# Designing a binder for a transcobalamin-like C-terminal domain

## The site and the starting design

The target is the transcobalamin-like C-terminal domain-containing protein from Planctomycetales, possibly one domain of the full protein. Its binding site poses a mixed problem. An exposed strand offers backbone groups that want hydrogen-bonding partners. Beside it lie acidic side chains that call for positive charge, and a loop where a histidine, a proline and an arginine sit close together. A binder has to satisfy all three without setting like charges against each other.

Every structure and outcome here is computed by a prediction model; none has been tested at the bench.

Target sequence: MSHFGEFDDMNLWVMTRRDFLPLALLAGLSVWVLADHGLAEAADQEAKAPSISLTVDYGDGVQKVFSQLPWRKGLTVLQALESAKKHPRGITFVYKGTGSRGFLTQIDDLKNQGRGANWIYRVNNQLGDKSFAVFELQAGDAVLWKFGDYR

Starting binder sequence: EERLTIRLTVVATGEAVEYLIRPERLGRRRAQEVLAVLREDMEDPRWRVEITYTAPDGTETTIVVQRPAQ

Folding the sequences together gives this model.
């Protein structure tokens, strides 16, 4: 019988779907609002501006993805992170140094551990060969920051 | 494979972020954090919340929540 009590903890997904479905059903009246509030989506579809994508992989089964960060000539990986910080549910980050000596030490609650897991970036699946603060991106680039064991 | 995708779009700007989640890999504390954010955001008119659940058999269900502004 105590197994069923801990079963509630192990079945968080069941509780999540149960709690989630009622909230979604209560929002069902808002489904009809899509026809009169599509202006933001129409503008997004019409404005096919140059962009980059940024993925933050926390190494724990969660990724955050920013699929259309604005790109302009001269945009660096640091500036892409600053752009991702602007979303109310975006990221925070910490780094040391400036320019070519810039070195990222933390995204959100995960700090570099030295011999353990660390933040490493890739652009189009290639390991970044410069400081993230001076690595210039091209439109369409895919940036990945992954927290993981380098070894 | 079972997945949960949550896309949060700022209605005023169109800026979006997605959470891509593999639920079988989450610890309890991490899952509670995600649920708390999701529940709060579904009630907030600043965002359009799009939630896609992919069942283990590959079946996808998508729900879109966007509250009117007061």
């Amino acid at each position: 019988m105590s197994h069923f009590g801990e079963f509630d903890d192990m079945n968080l997904w069941v509780m999540t779907r149960r709690d989630f479905l009622p909230l979604a059903l209560l929002a069902g009246l808002s489904v009809w609002v899509l026809a009169d509030h599509g202006l933001a989506e129409a503008a997004d579809q019409e404005a096919k501006a140059p962009s980059i994508s940024l993925t933050v992989d926390y190494g724990d089964g969660v990724q955050k993805v920013f699929s259309q960060l604005p790109w302009r000539k001269g945009l660096t990986v640091l500036q892409a992170l600053e752009s991702a910080k602007k979303h109310p549910r975006g990221i925070t980050f910490v780094y040391k140094g400036t320019g070519s000596r810039g070195f990222l030490t933390q995204i959100d609650d995960l700090k570099n551990q030295g011999r353990g897991a660390n933040w490493i970036y890739r652009v189009n699946n290639q390991l970044g060969d410069k400081s993230f603060a001076v690595f210039e991106l091209q439109a369409g680039d895919a940036v990945l920051w992954k927290f993981g064991d380098y070894r | 494979e079972e997945r949960l995708t949550i896309r949060l779009t700022v209605v005023a700007t169109g800026e979006a972020v997605e959470y891509l989640i593999r639920p079988e890999r989450l610890g309890r504390r991490r899952a509670q954090e995600v649920l708390a954010v999701l529940r709060e955001d579904m009630e907030d008119p600043r965002w359009r919340v799009e939630i896609t659940y992919t069942a283990p058999d590959g079946t996808e269900t998508t729900i879109v929540v966007q509250r009117p502004a007061q």

The starting binder is a 70-residue minibinder. Its strand 2 runs along the target strand: the backbones of Glu18, Leu20 and Arg22 pair with those of target Val65, Gln63 and Gly61. Val17, on the same strand, rests against target Lys64, Phe66 and His87. From helix 1, Arg30 forms a salt bridge with target Asp60 and lies against Val62, while Asp41 forms one with target Arg89. Trp47, on strand 3, covers target Pro88 and Arg89. This design is the first current lead.

## Helix 1 and the paired strand

The first mutant carries a single helix substitution, Arg30 to Phe. Under Arg30 to Phe, the interface with the target is predicted to become weaker. Arg30 holds target Asp60 through a salt bridge and touches Val62; Phe30 turns to target Phe20 instead. Neighboring Arg29 picks up contacts with target Tyr58 and Val62, but no salt bridge replaces the lost one. The likely reason is that an uncharged ring cannot answer the aspartate's charge. The starting design remains the current lead.

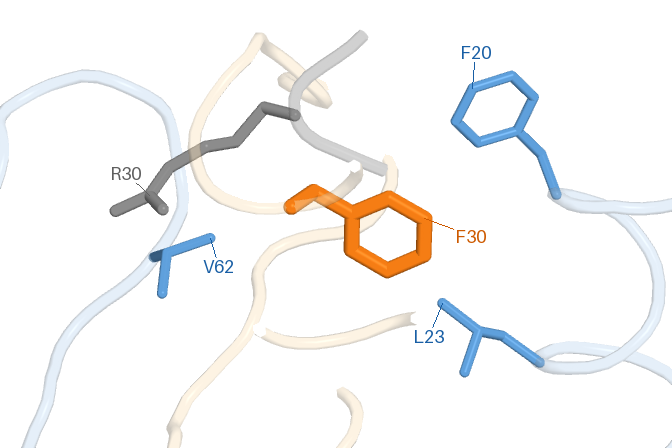
Close-up of Arg30 to Phe, with the old side chain in gray, the new one in orange and target residues Phe20, Leu23 and Val62 in blue; the old binder is laid onto the new pose. In every panel, a dashed line is a polar contact in that particular model; the text follows the consensus of the predictions, so the two can differ.

The next mutant combines Glu18 to Pro on strand 2 with Arg30 to Ser on helix 1. If the binder takes on this pair, its engagement with the target will likely be badly impaired. In the current lead, Glu18 pairs backbone to backbone with target Val65, and Arg30 bridges to Asp60. The model settles on no reliable arrangement for the mutant, so its new contacts cannot be read. Proline lacks the backbone N–H that other residues have, which may disrupt the strand pairing, but serine also removes a charge, and the two effects cannot be separated. The lead stays unchanged.

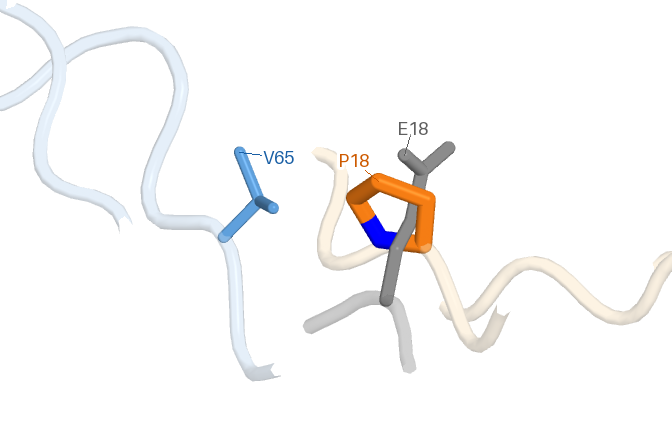
Close-up of Glu18 to Pro, with target residue Val65 drawn.

## The outer strands and the chain end

On strand 3, the substitution is Arg48 to Lys. Relative to the current lead, it seems to leave predicted complex formation with the target unaffected. Neither side chain keeps a steady contact with the target, although the modelled pose shifts a little. The swap also preserves the positive charge, so a flat result is unsurprising. The lead is not replaced.

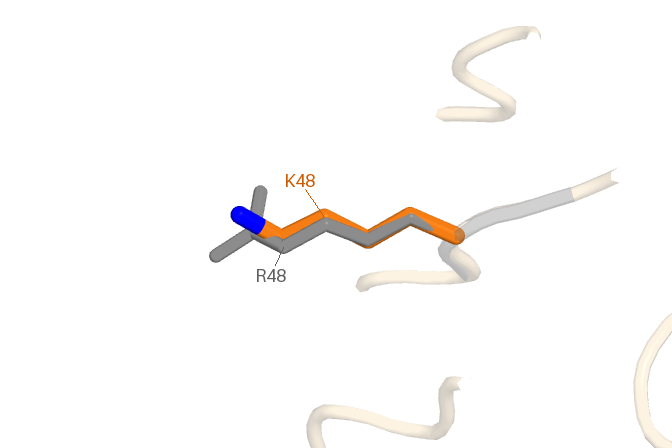
Close-up of Arg48 to Lys, with the old binder laid onto the new pose and no target residue close enough to be drawn.

Two changes are then made to the binder together: Leu8 to Ser on strand 1 and Arg67 to Ile near the chain end. The predicted outcome for binding is a decline. Leu8 rests against target Arg89, and Ser8 has no steady contact. Arg67 makes only a light touch on target Ser30, which Ile67 gives up. Val17 gains a contact with Arg89, and Arg29 gains a salt bridge with target Asp109, yet neither rescues the mutant. The smaller, polar serine probably covers less of the target, though the pair leaves each share unknown. The current lead stands.

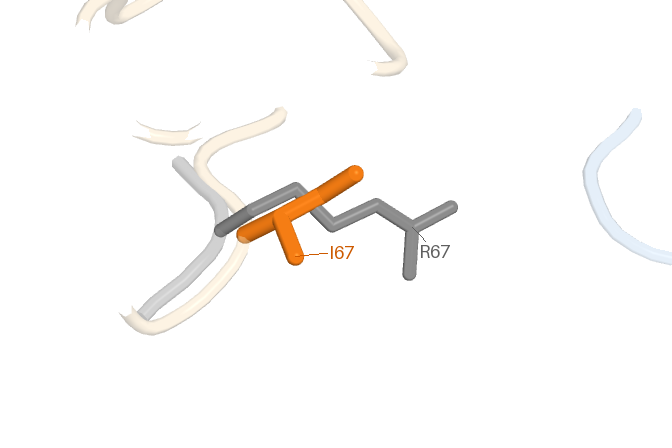
Close-up of Arg67 to Ile, with the old binder laid onto the new pose and no target residue close enough to be drawn.

The next mutant joins Leu35 to Ile on helix 1 with Gln66 to Asn near the chain end. Predicted affinity class for the pair: compromised. Residue 35 has no steady target contact before or after, and residue 66 merely moves its light touch from target Leu34 to Val33. Elsewhere, Leu20 exchanges its contact with target Val65 for one with Gln63, while Ala31 gains target Trp13. These small rearrangements do not clearly explain the decline. The lead carries on as before.

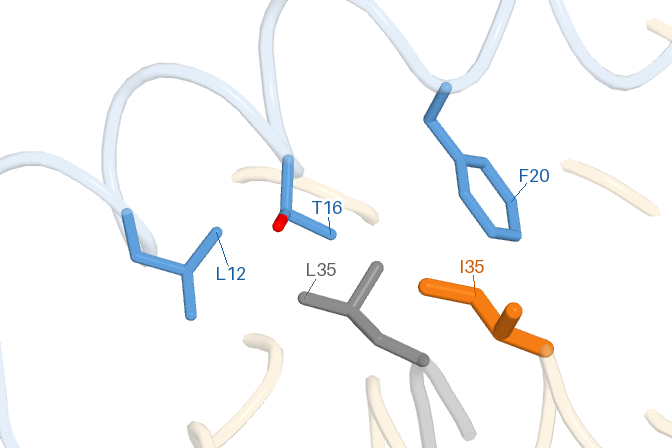
Close-up of Leu35 to Ile, with target residues Leu12, Thr16 and Phe20 drawn.

## Helix 1, strand 2 and the turn between them

Leu35 to Ile returns, now paired with Arg30 to Leu. Under this pair, the interface with the target is predicted to become much weaker. Arg30 loses both its salt bridge with target Asp60 and its contact with Val62; Leu30 finds no steady contact. Arg29 reaches target Asp109 with a new salt bridge, but the prediction remains poor. Loss of charge beside Asp60 is a reasonable partial explanation, with the isoleucine's share unresolved. The mutant is set aside.

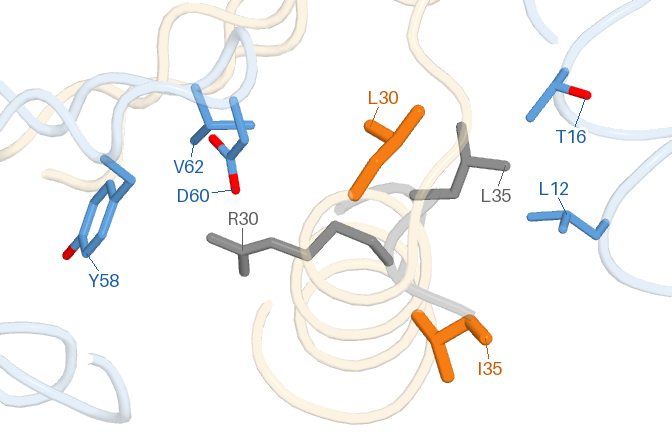
Close-up of Arg30 to Leu and Leu35 to Ile, with target residues Leu12, Thr16, Tyr58, Asp60 and Val62 drawn.

On the strands, Leu8 to Phe is combined with Leu20 to Arg. If the binder takes on both, its engagement with the target will likely be preserved. Phe8 leaves target Arg89 and only grazes His87. Arg20 keeps everything Leu20 had: backbone pairing with target Gln63 and side-chain contact with Val65. Arginine's long carbon chain can plausibly stand in for leucine here. With no predicted gain, the current lead is retained.

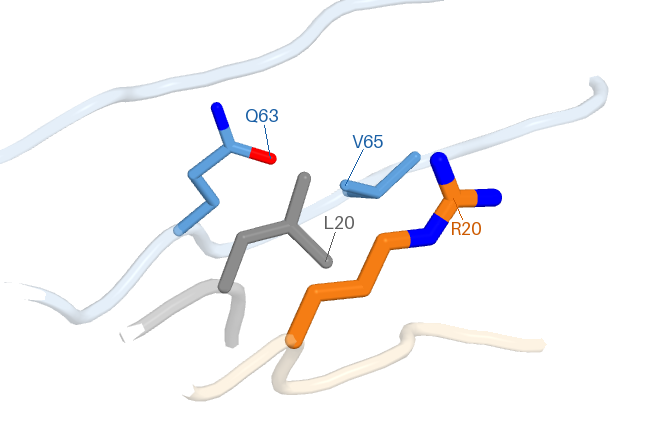
Close-up of Leu20 to Arg, with target residues Gln63 and Val65 drawn.

At the end of strand 2 and in the following loop, the substitutions are Ile21 to Val and Glu24 to Gln. Relative to the current lead, they seem to leave predicted complex formation with the target unaffected. Val21 keeps Ile21's light touch on target Gly61 and Val62. Residue 24 shifts a similarly faint contact from target Trp13 to Arg17. Arg25 lets go of target Gly61, apparently at little cost. Valine is still a greasy side chain, which fits the flat result. The lead does not change.

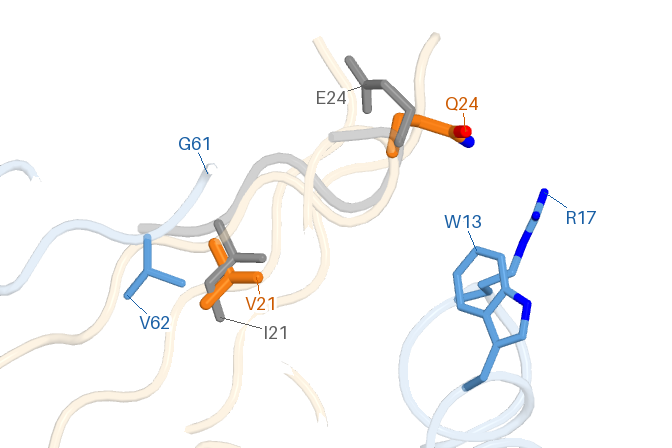
Close-up of Ile21 to Val and Glu24 to Gln, with target residues Trp13, Arg17, Gly61 and Val62 drawn.

## Further along helix 1

One change is made to the binder: Glu33 to Arg. The predicted outcome for binding is an improvement. Glu33 has no steady contact with the target, whereas Arg33 lies against target Asp109 and forms a salt bridge with it. Arg30 now bridges to Asp109 as well as Asp60 and adds a contact with Tyr58. Replacing a negative charge with a positive one near an aspartate is the likely benefit, and here the substitution stands alone. Arg33 is carried forward in the new current lead.

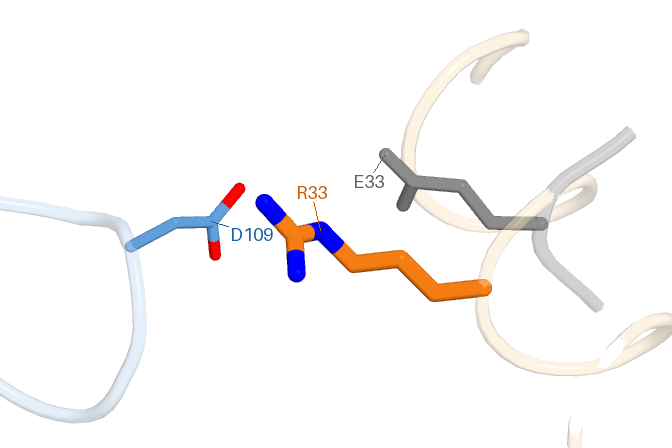
Close-up of Glu33 to Arg, with target residue Asp109 drawn.

## Strand 2 and its surroundings

Ala16 to Pro on strand 2 is now made together with Thr59 to Asp on strand 4. Predicted affinity class for the pair: improved. Ala16 lightly touches target His87; Pro16 touches both His87 and Ser67, still lightly. Residue 59 has no steady target contact in either form. Such modest changes do not fully explain the gain, nor show which substitution supplies it. Both enter the current lead.

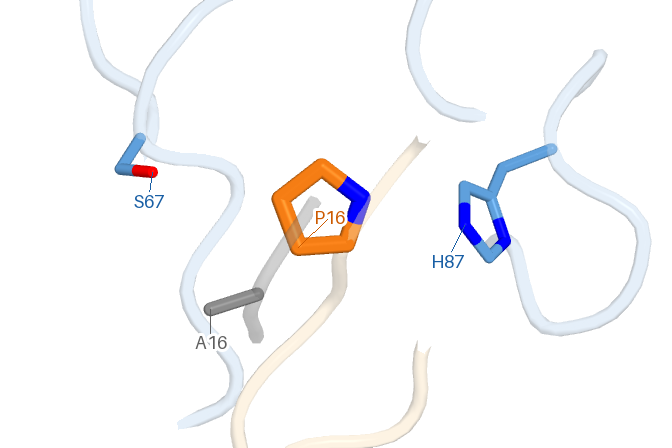
Close-up of Ala16 to Pro, with target residues Ser67 and His87 drawn.

The next mutant pairs Arg30 to Met on helix 1 with Ile63 to Trp on strand 4. Under these substitutions, the interface with the target is predicted to become weaker. Met30 keeps contact with target Tyr58 and Val62 but loses the salt bridges to Asp60 and Asp109. Trp63 moves from Ile63's neighbor, target Leu23, to Leu34. Arg29 forms a bridge with Asp109, which does not restore the prediction. Methionine offers bulk without charge, a plausible weakness, but tryptophan's effect is mixed in. The lead holds its place.

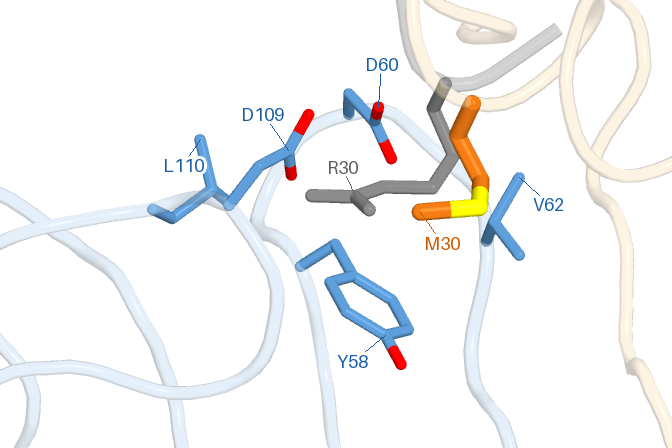
Close-up of Arg30 to Met, with target residues Tyr58, Asp60, Val62, Asp109 and Leu110 drawn.

Leu20 to Arg appears again, this time with Arg28 to Thr in the loop before helix 1. If the binder takes on this pair, its engagement with the target will likely be enhanced. Arg20 once more keeps the pairing with target Gln63 and the contact with Val65. Thr28 gives up target Leu12 for a light touch on Asp60. Around them, Tyr19 gains a hydrogen bond to target Lys64, and Arg25 reaches Asp60 and Gly61. Gly27 loses its backbone bond with Asp60, and Glu40 its salt bridge with Arg89. The new contacts near Lys64 and Asp60 may outweigh those losses, but neither substitution earns sole credit. Both join the current lead.

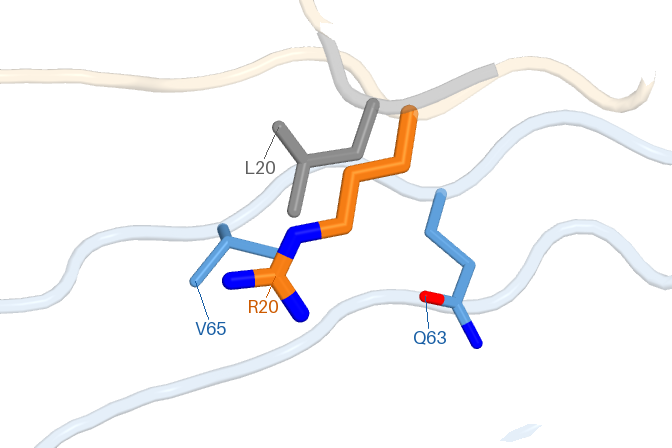
Close-up of Leu20 to Arg, with target residues Gln63 and Val65 drawn.

Next come Ile21 to Thr on strand 2 and Val64 to Pro on strand 4. Relative to the current lead, the pair seems to disfavor complex formation with the target, according to the model. Ile21's firm contact with target Val62 fades to a light touch on Val62 and Gly61. Residue 64 has no steady target contact either way. Arg25 also loses Asp60, while Glu40 regains its bridge with Arg89. Threonine is smaller and more polar than isoleucine, a likely handicap beside a valine, though the proline may contribute. The lead is unaltered.

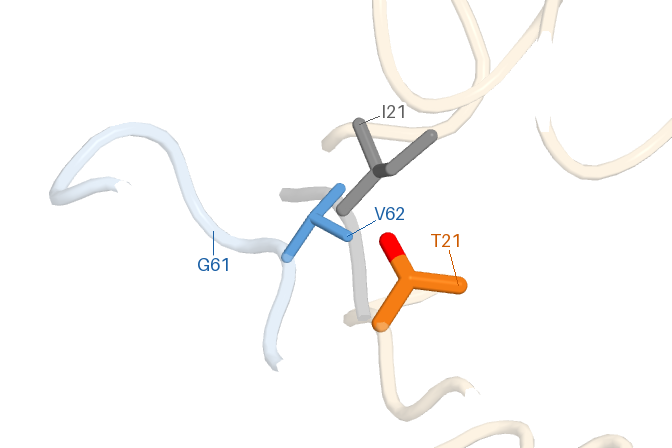
Close-up of Ile21 to Thr, with target residues Gly61 and Val62 drawn.

## Strand 4, helix 1 and the Gly61 edge

A single change is made to strand 4: Asp59 to Asn. The predicted outcome for binding is no change. Neither residue has a steady target contact, so removing the charge probably costs little. This does not test a return to the original threonine. Asp59 stays in the current lead.

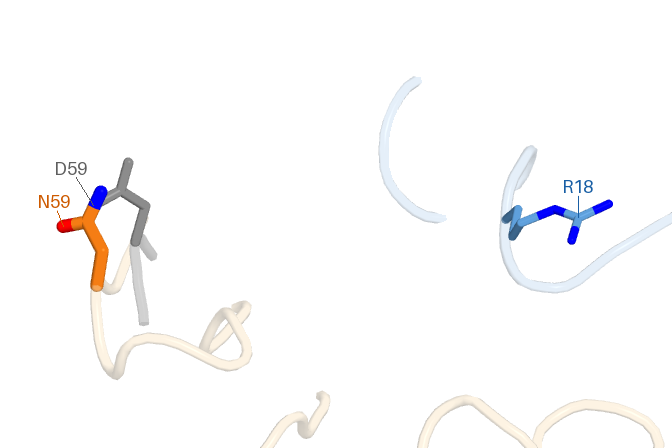
Close-up of Asp59 to Asn, with target residue Arg18 drawn.

Arg22 to Lys, after strand 2, is joined by Arg39 to Ala on helix 1. Predicted affinity class for the pair: unaltered. Lys22 keeps the backbone pairing with target Gly61 and rests against it too. Residue 39 has no steady target contact before or after. The preserved backbone pairing fits the flat result. The current lead keeps both arginines.

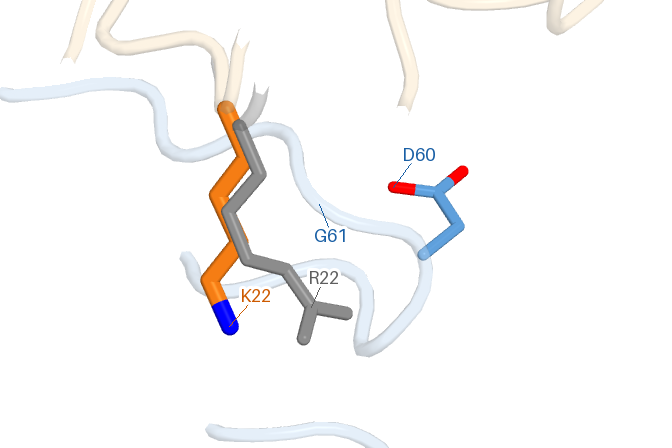
Close-up of Arg22 to Lys, with target residues Asp60 and Gly61 drawn.

## The middle of strand 2 and helix 1

The next mutant combines Val17 to Glu with Arg30 to Trp. Under this pair, the interface with the target is predicted to become far weaker. Val17 sits against target Lys64, Phe66 and His87; Arg30 bridges to Asp60 and Asp109. The model finds no dependable placement for the mutant, so the replacement contacts are unknown. Tryptophan cannot supply arginine's positive charge, a likely part of the problem, but the glutamate's share cannot be isolated. The lead is kept.

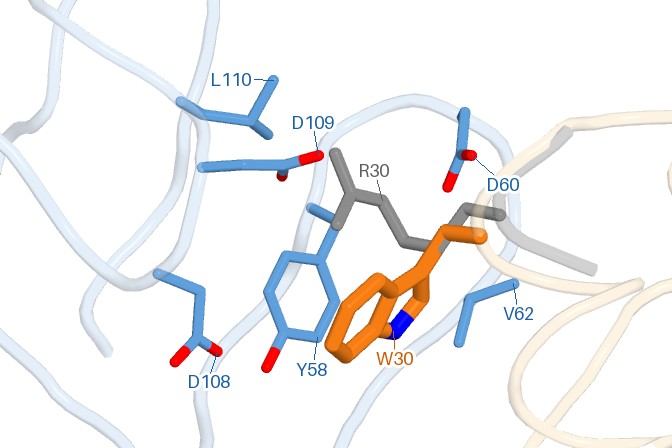
Close-up of Arg30 to Trp, with target residues Tyr58, Asp60, Val62, Asp108, Asp109 and Leu110 drawn.

Val17 to Met is then tried alongside Leu38 to Trp on helix 1. If the binder takes on both, its engagement with the target will likely be severely impaired. Met17 keeps Val17's three target contacts and adds Arg89, while residue 38 has no steady contact in either form. But Glu15 loses its backbone hydrogen bond to target His87, Tyr19 loses its bond to Lys64, and binder Arg46 comes near the like-charged Arg89. Those changes plausibly outweigh the added contact, without showing which larger side chain is responsible. The current lead remains in place.

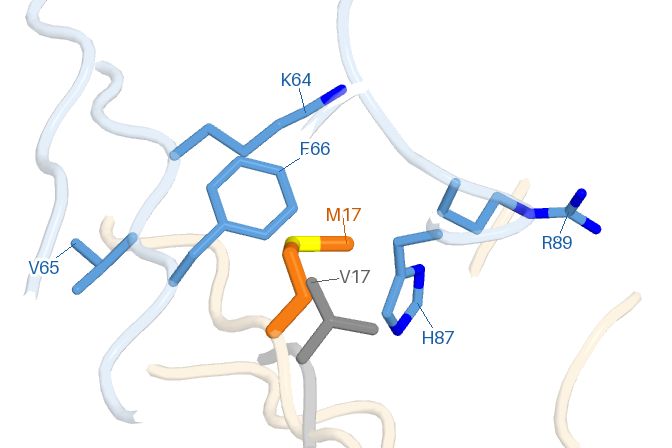
Close-up of Val17 to Met, with target residues Lys64, Val65, Phe66, His87 and Arg89 drawn.

## The overall best design

The overall best design carries Ala16 to Pro, Leu20 to Arg, Arg28 to Thr, Glu33 to Arg and Thr59 to Asp. It is predicted to be far better than the starting design.

Final binder sequence: EERLTIRLTVVATGEPVEYRIRPERLGTRRAQRVLAVLREDMEDPRWRVEITYTAPDGDETTIVVQRPAQ

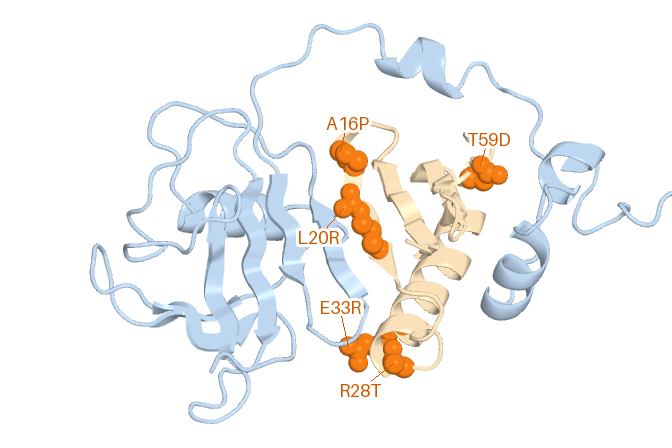
The whole final complex, with the target in pale blue, the binder in pale orange and the side chains that differ from the start as orange spheres.

## What this target wants from a binder

The predictions favor positive charge on helix 1 facing target Asp60 and Asp109. Arg33 has the clearest support, because its substitution stands alone. At position 30, Phe is predicted to be worse by itself, and Ser, Leu, Met and Trp all appear in losing pairs. Keeping arginine there is the safest reading, and a bridge from Arg29 to Asp109 does not appear to compensate for its loss.

Strand 2 should keep its backbone pairing with target Gly61, Gln63 and Val65. Position 20 tolerates arginine in both pairs that contain it, and Lys22 also keeps the pairing. Proline belongs to a favorable pair at position 16 but to a very unfavorable one at position 18, where the backbone pairs with Val65. It is best avoided at paired positions, though neither result isolates the proline.

Small greasy side chains suit the strand's other contacts. Val17 meets target Lys64, Phe66 and His87, and both pairs that replace it are predicted to be far worse. At position 21, isoleucine or valine looks safer than threonine beside Val62, with the threonine result clouded by its partner.

Near target Arg89, the final model retains Asp41's salt bridge and Trp47's broad contact, so both merit keeping, although neither is tested by substitution. Extra positive charge nearby is a reasonable thing to avoid. Not every contact matters equally: Glu40's bridge to Arg89 comes and goes without tracking the predicted outcome. A gained contact is therefore no guarantee of a better binder.